An aspartate in a loop just past a helix marked this site on a bacterial stress-responsive A/B barrel domain, and the starting antibody Fv surrounded it with positive charge. The structures described here were modeled and the outcomes calculated, so every effect on binding is a prediction.

Target sequence: MIKHVVAFRMDKKLSADEKTDAMNKMKSLLEALPPKIDELEAAEVGINFNPTDAAFDVVLTTTHLSKEALGTYAGHPEHLEVLAYIRSVISERIVVDYEVS

Starting design: VH: DVQLQESGPSLVKPSQTLSLTCSVTGDSITFRYSSWIRKFPGNRLEYMGYVSVSSSTLYNPSLKSRISITRDTSKNQYYLDLNSVTTEDTATYYCANGKLRYWGQGTLVTVSA VL: DIVLTQSPATLSVTPGNSVSLSCRASQSVETFLHWYQQKSHESPRLLIKFTSKLESGIPSRFSGSGSGTDFTLSINSVETEDFGMYFCQQIDDYVPTFGGGTKLEIK

This is the structural model for those sequences.
Amino acid sequence: MIKHVVAFRMDKKLSADEKTDAMNKMKSLLEALPPKIDELEAAEVGINFNPTDAAFDVVLTTTHLSKEALGTYAGHPEHLEVLAYIRSVISERIVVDYEVS
Amino acid sequence: DVQLQESGPSLVKPSQTLSLTCSVTGDSITFRYSSWIRKFPGNRLEYMGYVSVSSSTLYNPSLKSRISITRDTSKNQYYLDLNSVTTEDTATYYCANGKLRYWGQGTLVTVSA
Amino acid sequence: DIVLTQSPATLSVTPGNSVSLSCRASQSVETFLHWYQQKSHESPRLLIKFTSKLESGIPSRFSGSGSGTDFTLSINSVETEDFGMYFCQQIDDYVPTFGGGTKLEIK
């Protein structure tokens, strides 16, 4: 089983209200994906409450049955639509992929 | 193999709370959505809701004020509580996970005075 | 709510013949429709995902087609083990809903 963890920083040109709205929309769109993508077993979005110098704003954790399933998810049309929106509201992302037995 | 098993009472009186347990073996519920579904007499299926990997929930709006789905990952179990039952809640109750790939055998619960 | 209407309610068939089961949605669900089989005294079994994708371990005599509002489950050369209930399920909206089922029985 594979975990795909992505942290995002919101675009600094967004107002505080725009950031809040964008983070909630990201959460809604991403968490609606699992029923629509066979290769995506689960998706969880957390919104950070504790802004420090090292802090990111949003974390996505996805679950996949295999490395191949993760690859198929990454290119899936439903995911790519959501990704287009996410790219319009973030400035930075980092990724960790790891195995869970 | 992944196996799910429902357990709980087979008879509940009206106005009481129906409480069921799903015990899971062969997989960890920590990383899965954990669902409850019921089948009424006459073969109508109803999706009741789930508890997510973050322990957040989604409930069928028809049940939202009465339903609670919780889990205990240390026991690899999750639970259904349905409050204020009536005879209309008589059904076979199934637990399911893996996006409904894996189902328990079902347990018949009768609500009767 | 998206209502799924399955027809016919009962379908009688001689083993070896082919059948088609219908599921019609009250509004478009695109391709987000699944099919389940439930035999007597068993739990539901997932057959077809996303209209036409066969679940692992399901015999190739099962197939699915359709889009939008009209969907079909086809069974080519029905076997005696295929008799039972068949349900469609939409997963396009908020809460999944199931069709009322079609009973496949021996003629």

H: and L: mark the antibody's heavy and light chains, each numbered sequentially, and unprefixed residues belong to the target. That aspartate, Asp38, formed salt bridges with H:Arg101, L:Lys49 and L:Lys53. The site also spanned helical residues from Lys27 to Lys36, and strands bearing Lys3 and Glu41 to Glu44.

The first mutant, H:F31N + H:S56T, was predicted to bind better than the start. In CDR-H1, phenylalanine had packed against Lys3 and Val100, whereas asparagine hydrogen-bonded to Lys3 and lay against Met1. In CDR-H2, threonine gained a hydrogen bond to Glu31 that serine had lacked, and H:Tyr33 and H:Ser54 also bonded to that residue. Polar partners plausibly suited these charged groups, and both edits were kept.

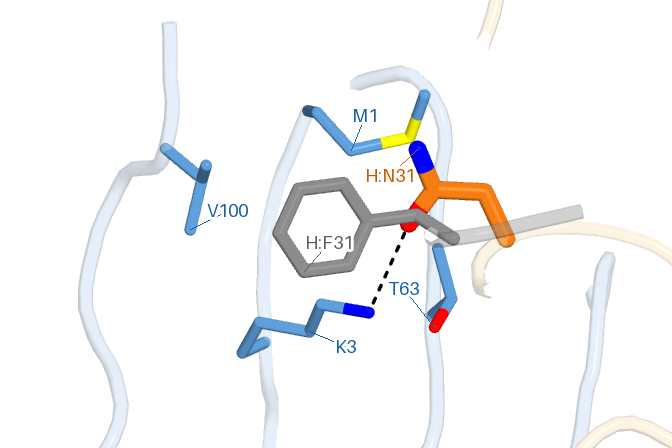
H:F31N beside Met1, Lys3 and Val100, with the old side chain gray, the new one orange and target residues blue. In every panel, a dashed line is a polar contact in that particular model; the discussion ignores those that don't recur across predictions.

H:Y33F + L:D92Q was strongly disfavored by the calculation. H:Tyr33 of CDR-H1 had hydrogen-bonded to the backbone of Glu31 and Ala43 while resting on Pro34 and Ala42. Phenylalanine, lacking the hydroxyl, kept only the Ala42 contact. In CDR-L3, glutamine gave up the aspartate's salt bridge and main-chain hydrogen bond to Lys36, so either edit could have been costly.

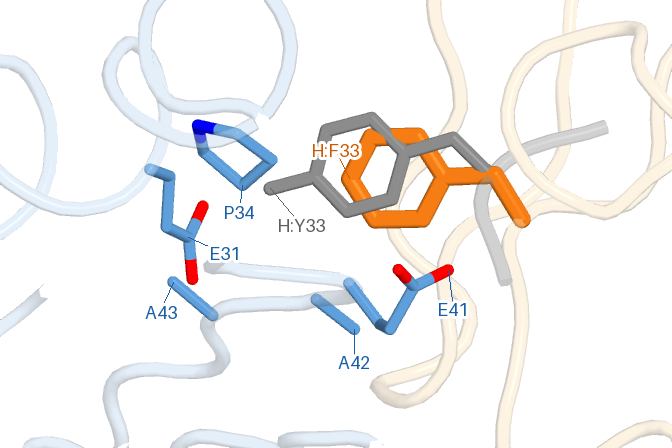
H:Y33F with Glu31, Pro34, Ala42 and Ala43.

For H:Y33V + L:E30Y + L:F50L, predicted binding was far worse. Valine lacked the tyrosine's reach, and leucine replaced a CDR-L2 ring that had covered Lys36, Ile37 and Asp38. The CDR-L1 edit removed a negative charge near Glu78, but the mutant could not be placed reliably, leaving its contacts unknown.

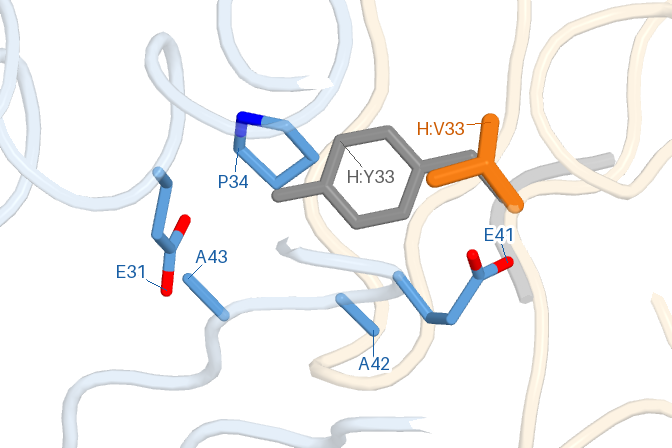
H:Y33V laid onto the earlier design's pose, near Glu31, Pro34 and Ala43.

H:G98V + L:P96M was predicted to boost binding. Glycine in CDR-H3 had only grazed Glu41, while valine packed against Pro35. Methionine in CDR-L3 brushed the same ring, where its predecessor had made no lasting contact. Covering this nonpolar surface probably helped, and the mutant became the best design so far.

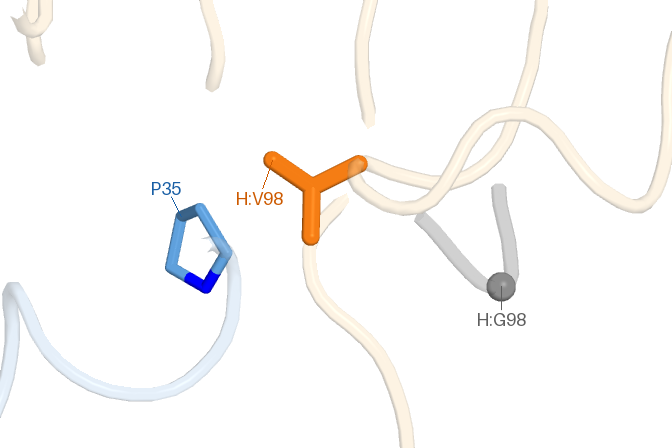
H:G98V beside Pro35, with the old binder laid onto the new pose.

H:T30D + L:D92Y was predicted to be tolerated, with no real change, and was not kept. The new CDR-H1 aspartate just reached Lys3, where threonine had made no steady contact. Tyrosine lost the salt bridge to Lys36 but preserved the main-chain hydrogen bond, suggesting that the charge was dispensable.

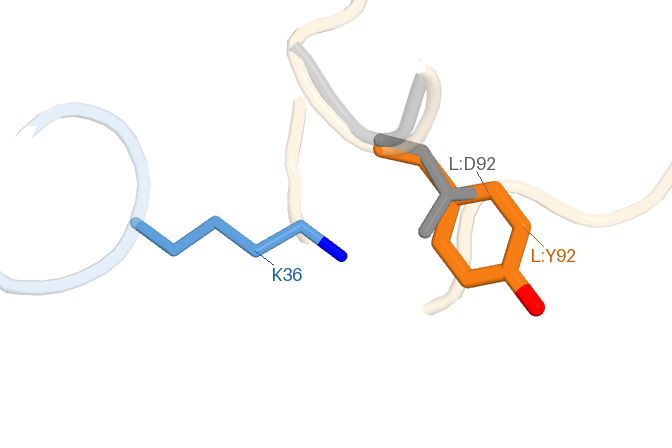
L:D92Y beside Lys36.

The calculation strongly disfavored H:T30D + H:V53P + L:D92Y. It differed from the previous mutant only by the CDR-H2 proline, which isolated that edit in this background. Valine had packed on Ala42 and Glu44, but proline met only Glu44, and H:Asp30 no longer reached Lys3. Proline restricts the backbone and may have fitted poorly with its neighbors here.

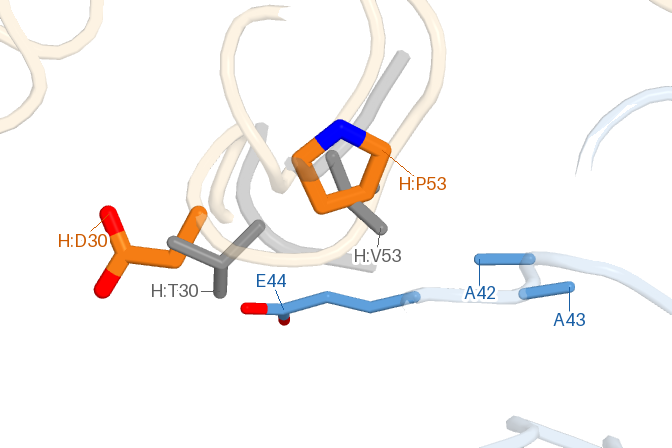
H:V53P and H:T30D with Ala42, Ala43 and Glu44.

H:N31G + H:Y33K + H:S54T + L:I91Q was predicted to be very damaging. It altered the partner of Lys3, the tyrosine bridging helix and strand, a serine bonded to Lys27 and Glu31, and a CDR-L3 isoleucine lying against Lys36. No dependable pose emerged, and no single edit could be blamed.

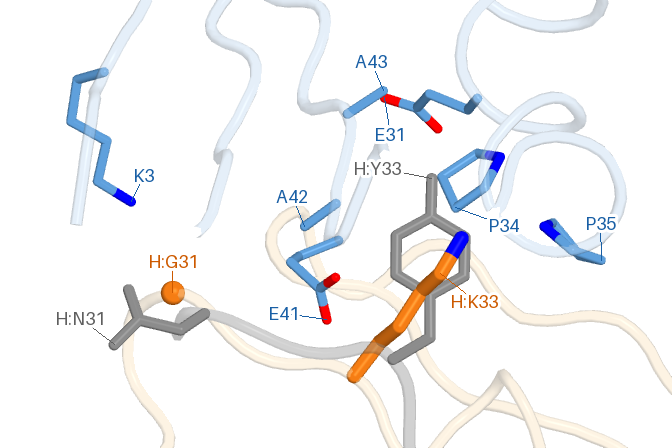
H:Y33K and H:N31G laid onto the earlier design's pose, near Lys3, Glu31, Pro34 and Ala43.

H:Y33D + H:Y50Q was computed to be highly unfavorable. Aspartate lost the tyrosine's hydrogen bonds and only skimmed Pro34 and Ala42. A short acidic side chain was probably ill suited to nonpolar surface flanked by glutamates. In CDR-H2, glutamine also lost a faint contact with Glu31 and Ala32.

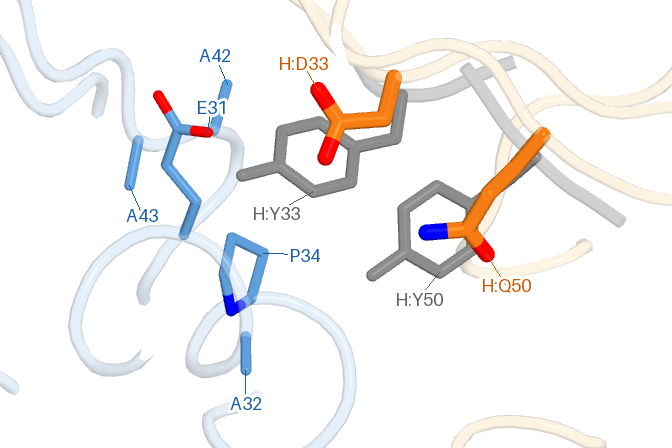
H:Y33D and H:Y50Q with Glu31, Ala32, Pro34 and Ala42.

H:R101P + L:F32Y + L:I91T was predicted to diminish binding sharply. Proline in CDR-H3 removed a salt bridge to Asp38. The CDR-L1 tyrosine gained a hydrogen bond to Glu78, and threonine gained one to the backbone of Pro35, but both positions stopped packing on Lys36. The new bonds apparently could not offset those losses or a stiffened loop.

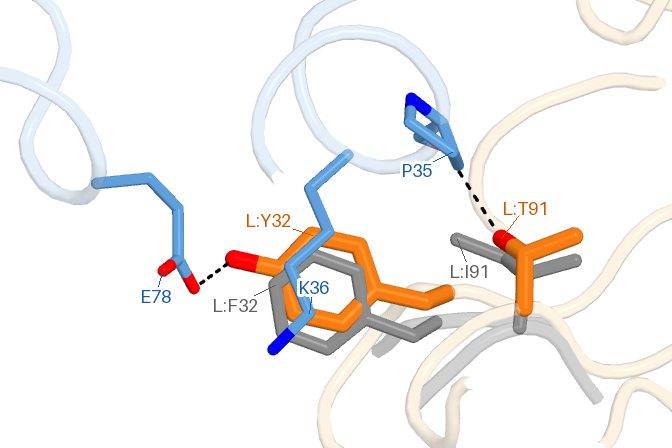
L:F32Y and L:I91T with Pro35, Lys36 and Glu78.

H:L100G + L:T31N + L:D92Y was favored by the calculation and carried forward. The CDR-H3 and CDR-L1 positions made no steady target contact before or after. L:Tyr92 again kept only the main-chain bond to Lys36, and H:Arg101 lost its salt bridge to Asp38. The contacts did not explain the gain.

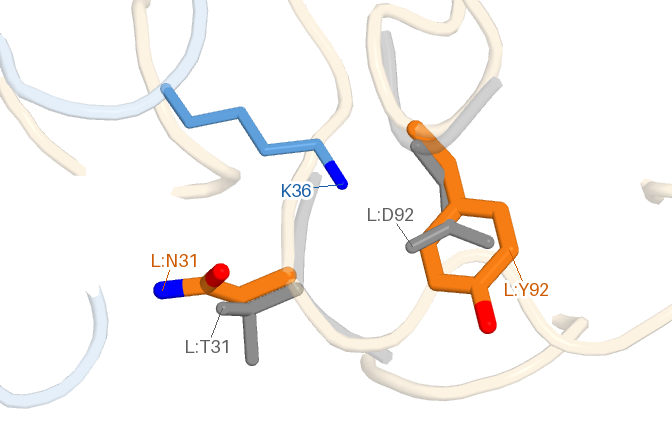
L:D92Y and L:T31N, shown with Lys36.

H:Y33L + L:K53Y + L:I91T was predicted to bind far worse, and its placement was too uncertain to assign contacts. The replaced CDR-L2 lysine had only grazed Glu39, and the isoleucine Pro35 and Lys36. Leucine could not supply the tyrosine's hydrogen bonds, making it the likeliest cause.

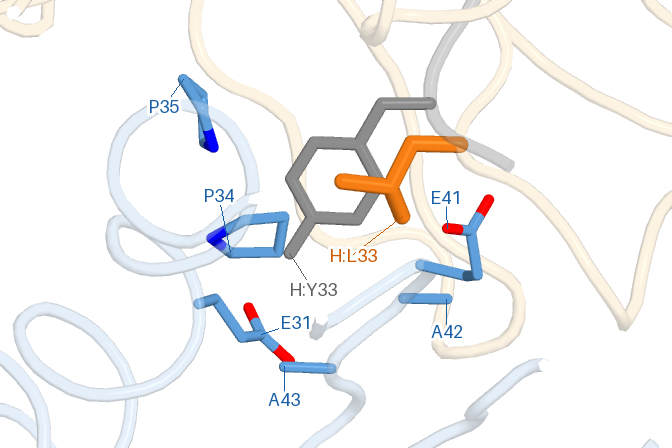
H:Y33L with Glu31, Pro34, Ala42 and Ala43.

H:N31F + H:R32Y + H:S34W + L:Y92F left predicted binding about the same and was set aside. In CDR-H1, packing replaced both the hydrogen bond to Lys3 and the salt bridge to Glu41, while position 34 stayed clear of the target. L:Phe92 kept the main-chain bond to Lys36. H:Arg101 now paired with Asp38 and Glu41, perhaps compensating for the lost arginine.

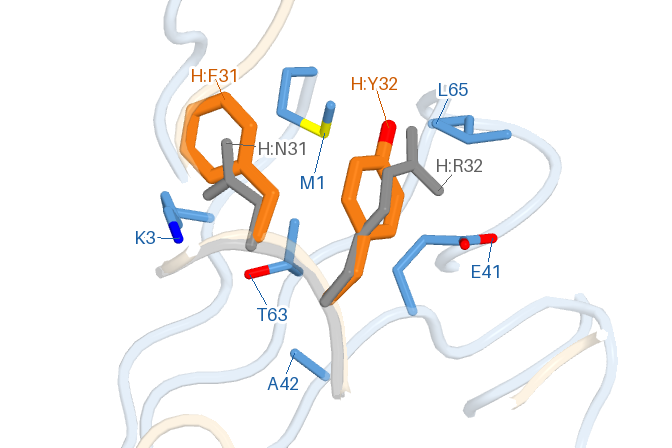
H:N31F and H:R32Y with Met1, Lys3 and Glu41.

H:V53P + L:Y94Q was computed to be unfavorable. Proline again kept the Glu44 contact and lost Ala42, while glutamine in CDR-L3 brushed Ala32, where tyrosine had made no lasting contact. H:Arg101 regained its salt bridge to Asp38, apparently without making up the difference.

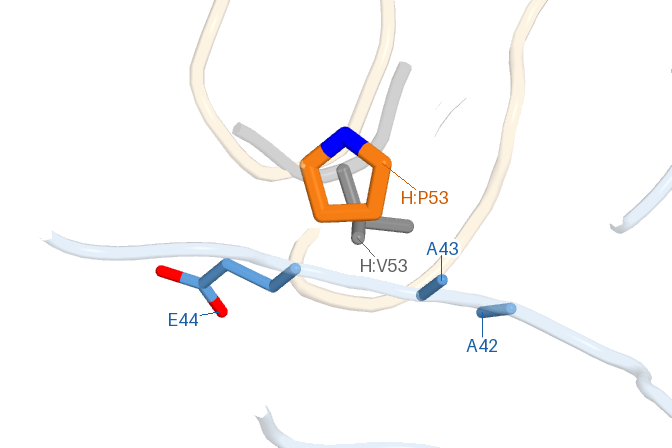
H:V53P beside Ala42, Ala43 and Glu44.

H:S52T + H:V53P + L:Y94Q was predicted to be advantageous and became the best design so far. Only the CDR-H2 threonine separated it from the previous mutant, yet it merely grazed Glu31, as serine had. Proline still lacked the Ala42 contact, so that loss alone could not explain the earlier setbacks. The branched threonine may have helped the loop accommodate proline, and H:Arg101 now paired with Glu41 as well as Asp38.

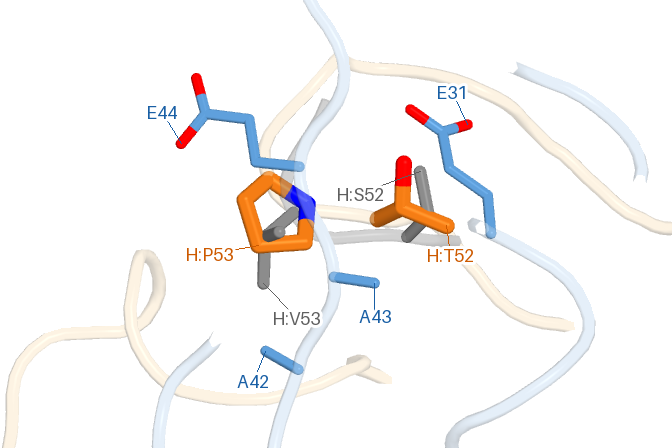
H:V53P and H:S52T with Glu31, Ala42 and Glu44.

H:R32H + H:K99Y was predicted to diminish binding. Histidine traded the salt bridge to Glu41 for slight contact with Glu41 and Ala42. In CDR-H3, lysine had hydrogen-bonded to the backbone of Pro34, Ile37 and Leu40. Tyrosine kept those bonds, added one to the Glu41 backbone and packed more widely. Losing both positive charges near this acidic stretch may have outweighed the extra contact.

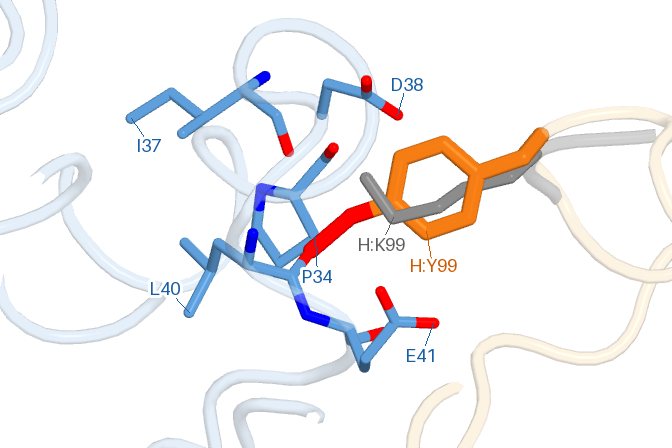
H:K99Y with Pro34, Ile37, Leu40 and Glu41.

With H:N31Y + H:T56K, the calculation was strongly unfavorable. Tyrosine lost the asparagine's hydrogen bond to Lys3 and its packing on Thr63, only skimming Lys3 and Ala42. Lysine bonded to Ser28 instead of Glu31, so its charge yielded no salt bridge. Both longer side chains seemed to miss partners that the short ones had reached.

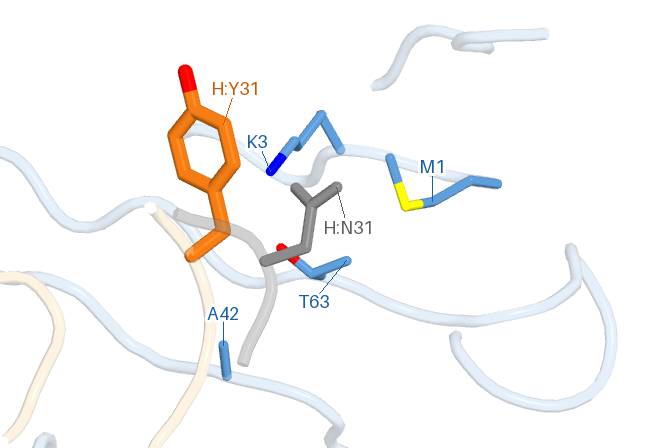
H:N31Y with Met1, Lys3, Ala42 and Thr63.

H:T30D + H:S55G + H:L58V + H:K99H was predicted to bind better and was kept. Histidine preserved the lysine's hydrogen bonds to the target backbone and added packing on Pro34, while H:Tyr33 gained contact with Pro35. Aspartate lightly touched Lys3, as threonine had, and also Ala42. The CDR-H2 positions made no steady contact before or after. Closer packing on the prolines may have helped, though no edit was isolated.

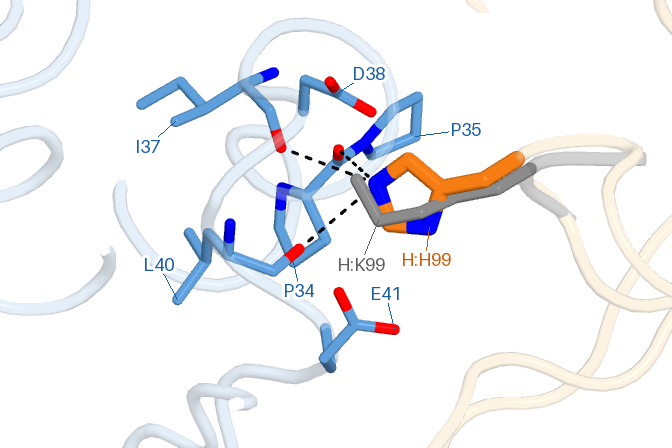
H:K99H with Pro34, Ile37, Leu40 and Glu41.

That mutant was the best design overall, with a confidently modeled interface and far better predicted binding than the start.

Final design: VH: DVQLQESGPSLVKPSQTLSLTCSVTGDSIDNRYSSWIRKFPGNRLEYMGYVTPSGTTVYNPSLKSRISITRDTSKNQYYLDLNSVTTEDTATYYCANVHGRYWGQGTLVTVSA VL: DIVLTQSPATLSVTPGNSVSLSCRASQSVENFLHWYQQKSHESPRLLIKFTSKLESGIPSRFSGSGSGTDFTLSINSVETEDFGMYFCQQIYDQVMTFGGGTKLEIK

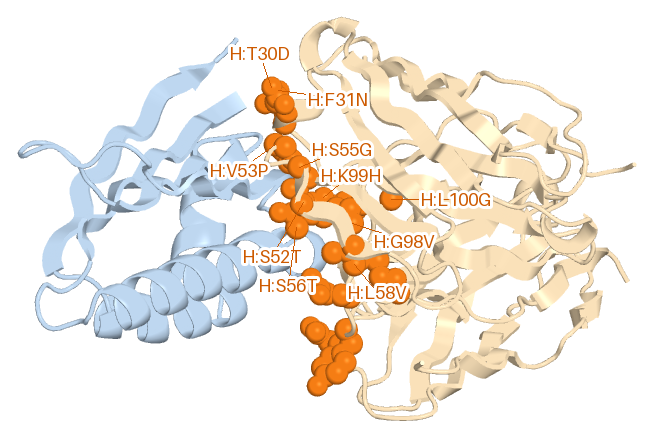
The final complex, with the target pale blue, the binder pale orange and side chains that differ from the start as orange spheres.

The predictions favored a binder that satisfied the target's exposed backbone and covered its prolines. H:Tyr33 did both, linking Glu31 to Ala43 across Pro34. Every mutant replacing it was computed to be far worse, although each carried other edits. Position H:99 suited a hydrogen-bond donor, lysine or histidine, facing the backbone of Pro34, Ile37 and Leu40, while nonpolar H:Val98 and L:Met96 covered Pro35.

Around that core, the calculation favored short polar side chains: H:Asn31 for Lys3, H:Ser54 for Lys27 and Glu31, and H:Thr56 for Glu31. Positive charge from H:Arg32, H:Arg101, L:Lys49 and L:Lys53 matched Asp38, Glu39 and Glu41, although individual salt bridges came and went. Lys36 was served by packing from L:Phe32, L:Phe50 and L:Ile91 and by a main-chain bond from L:92, which needed no charge.

The predictions argued against replacing H:Tyr33, placing proline at H:53 without threonine at H:52, and removing the charges at H:32 and H:99 together. They also disfavored mutants that lengthened both H:31 and H:56, or that combined proline at H:101 with lost packing on Lys36.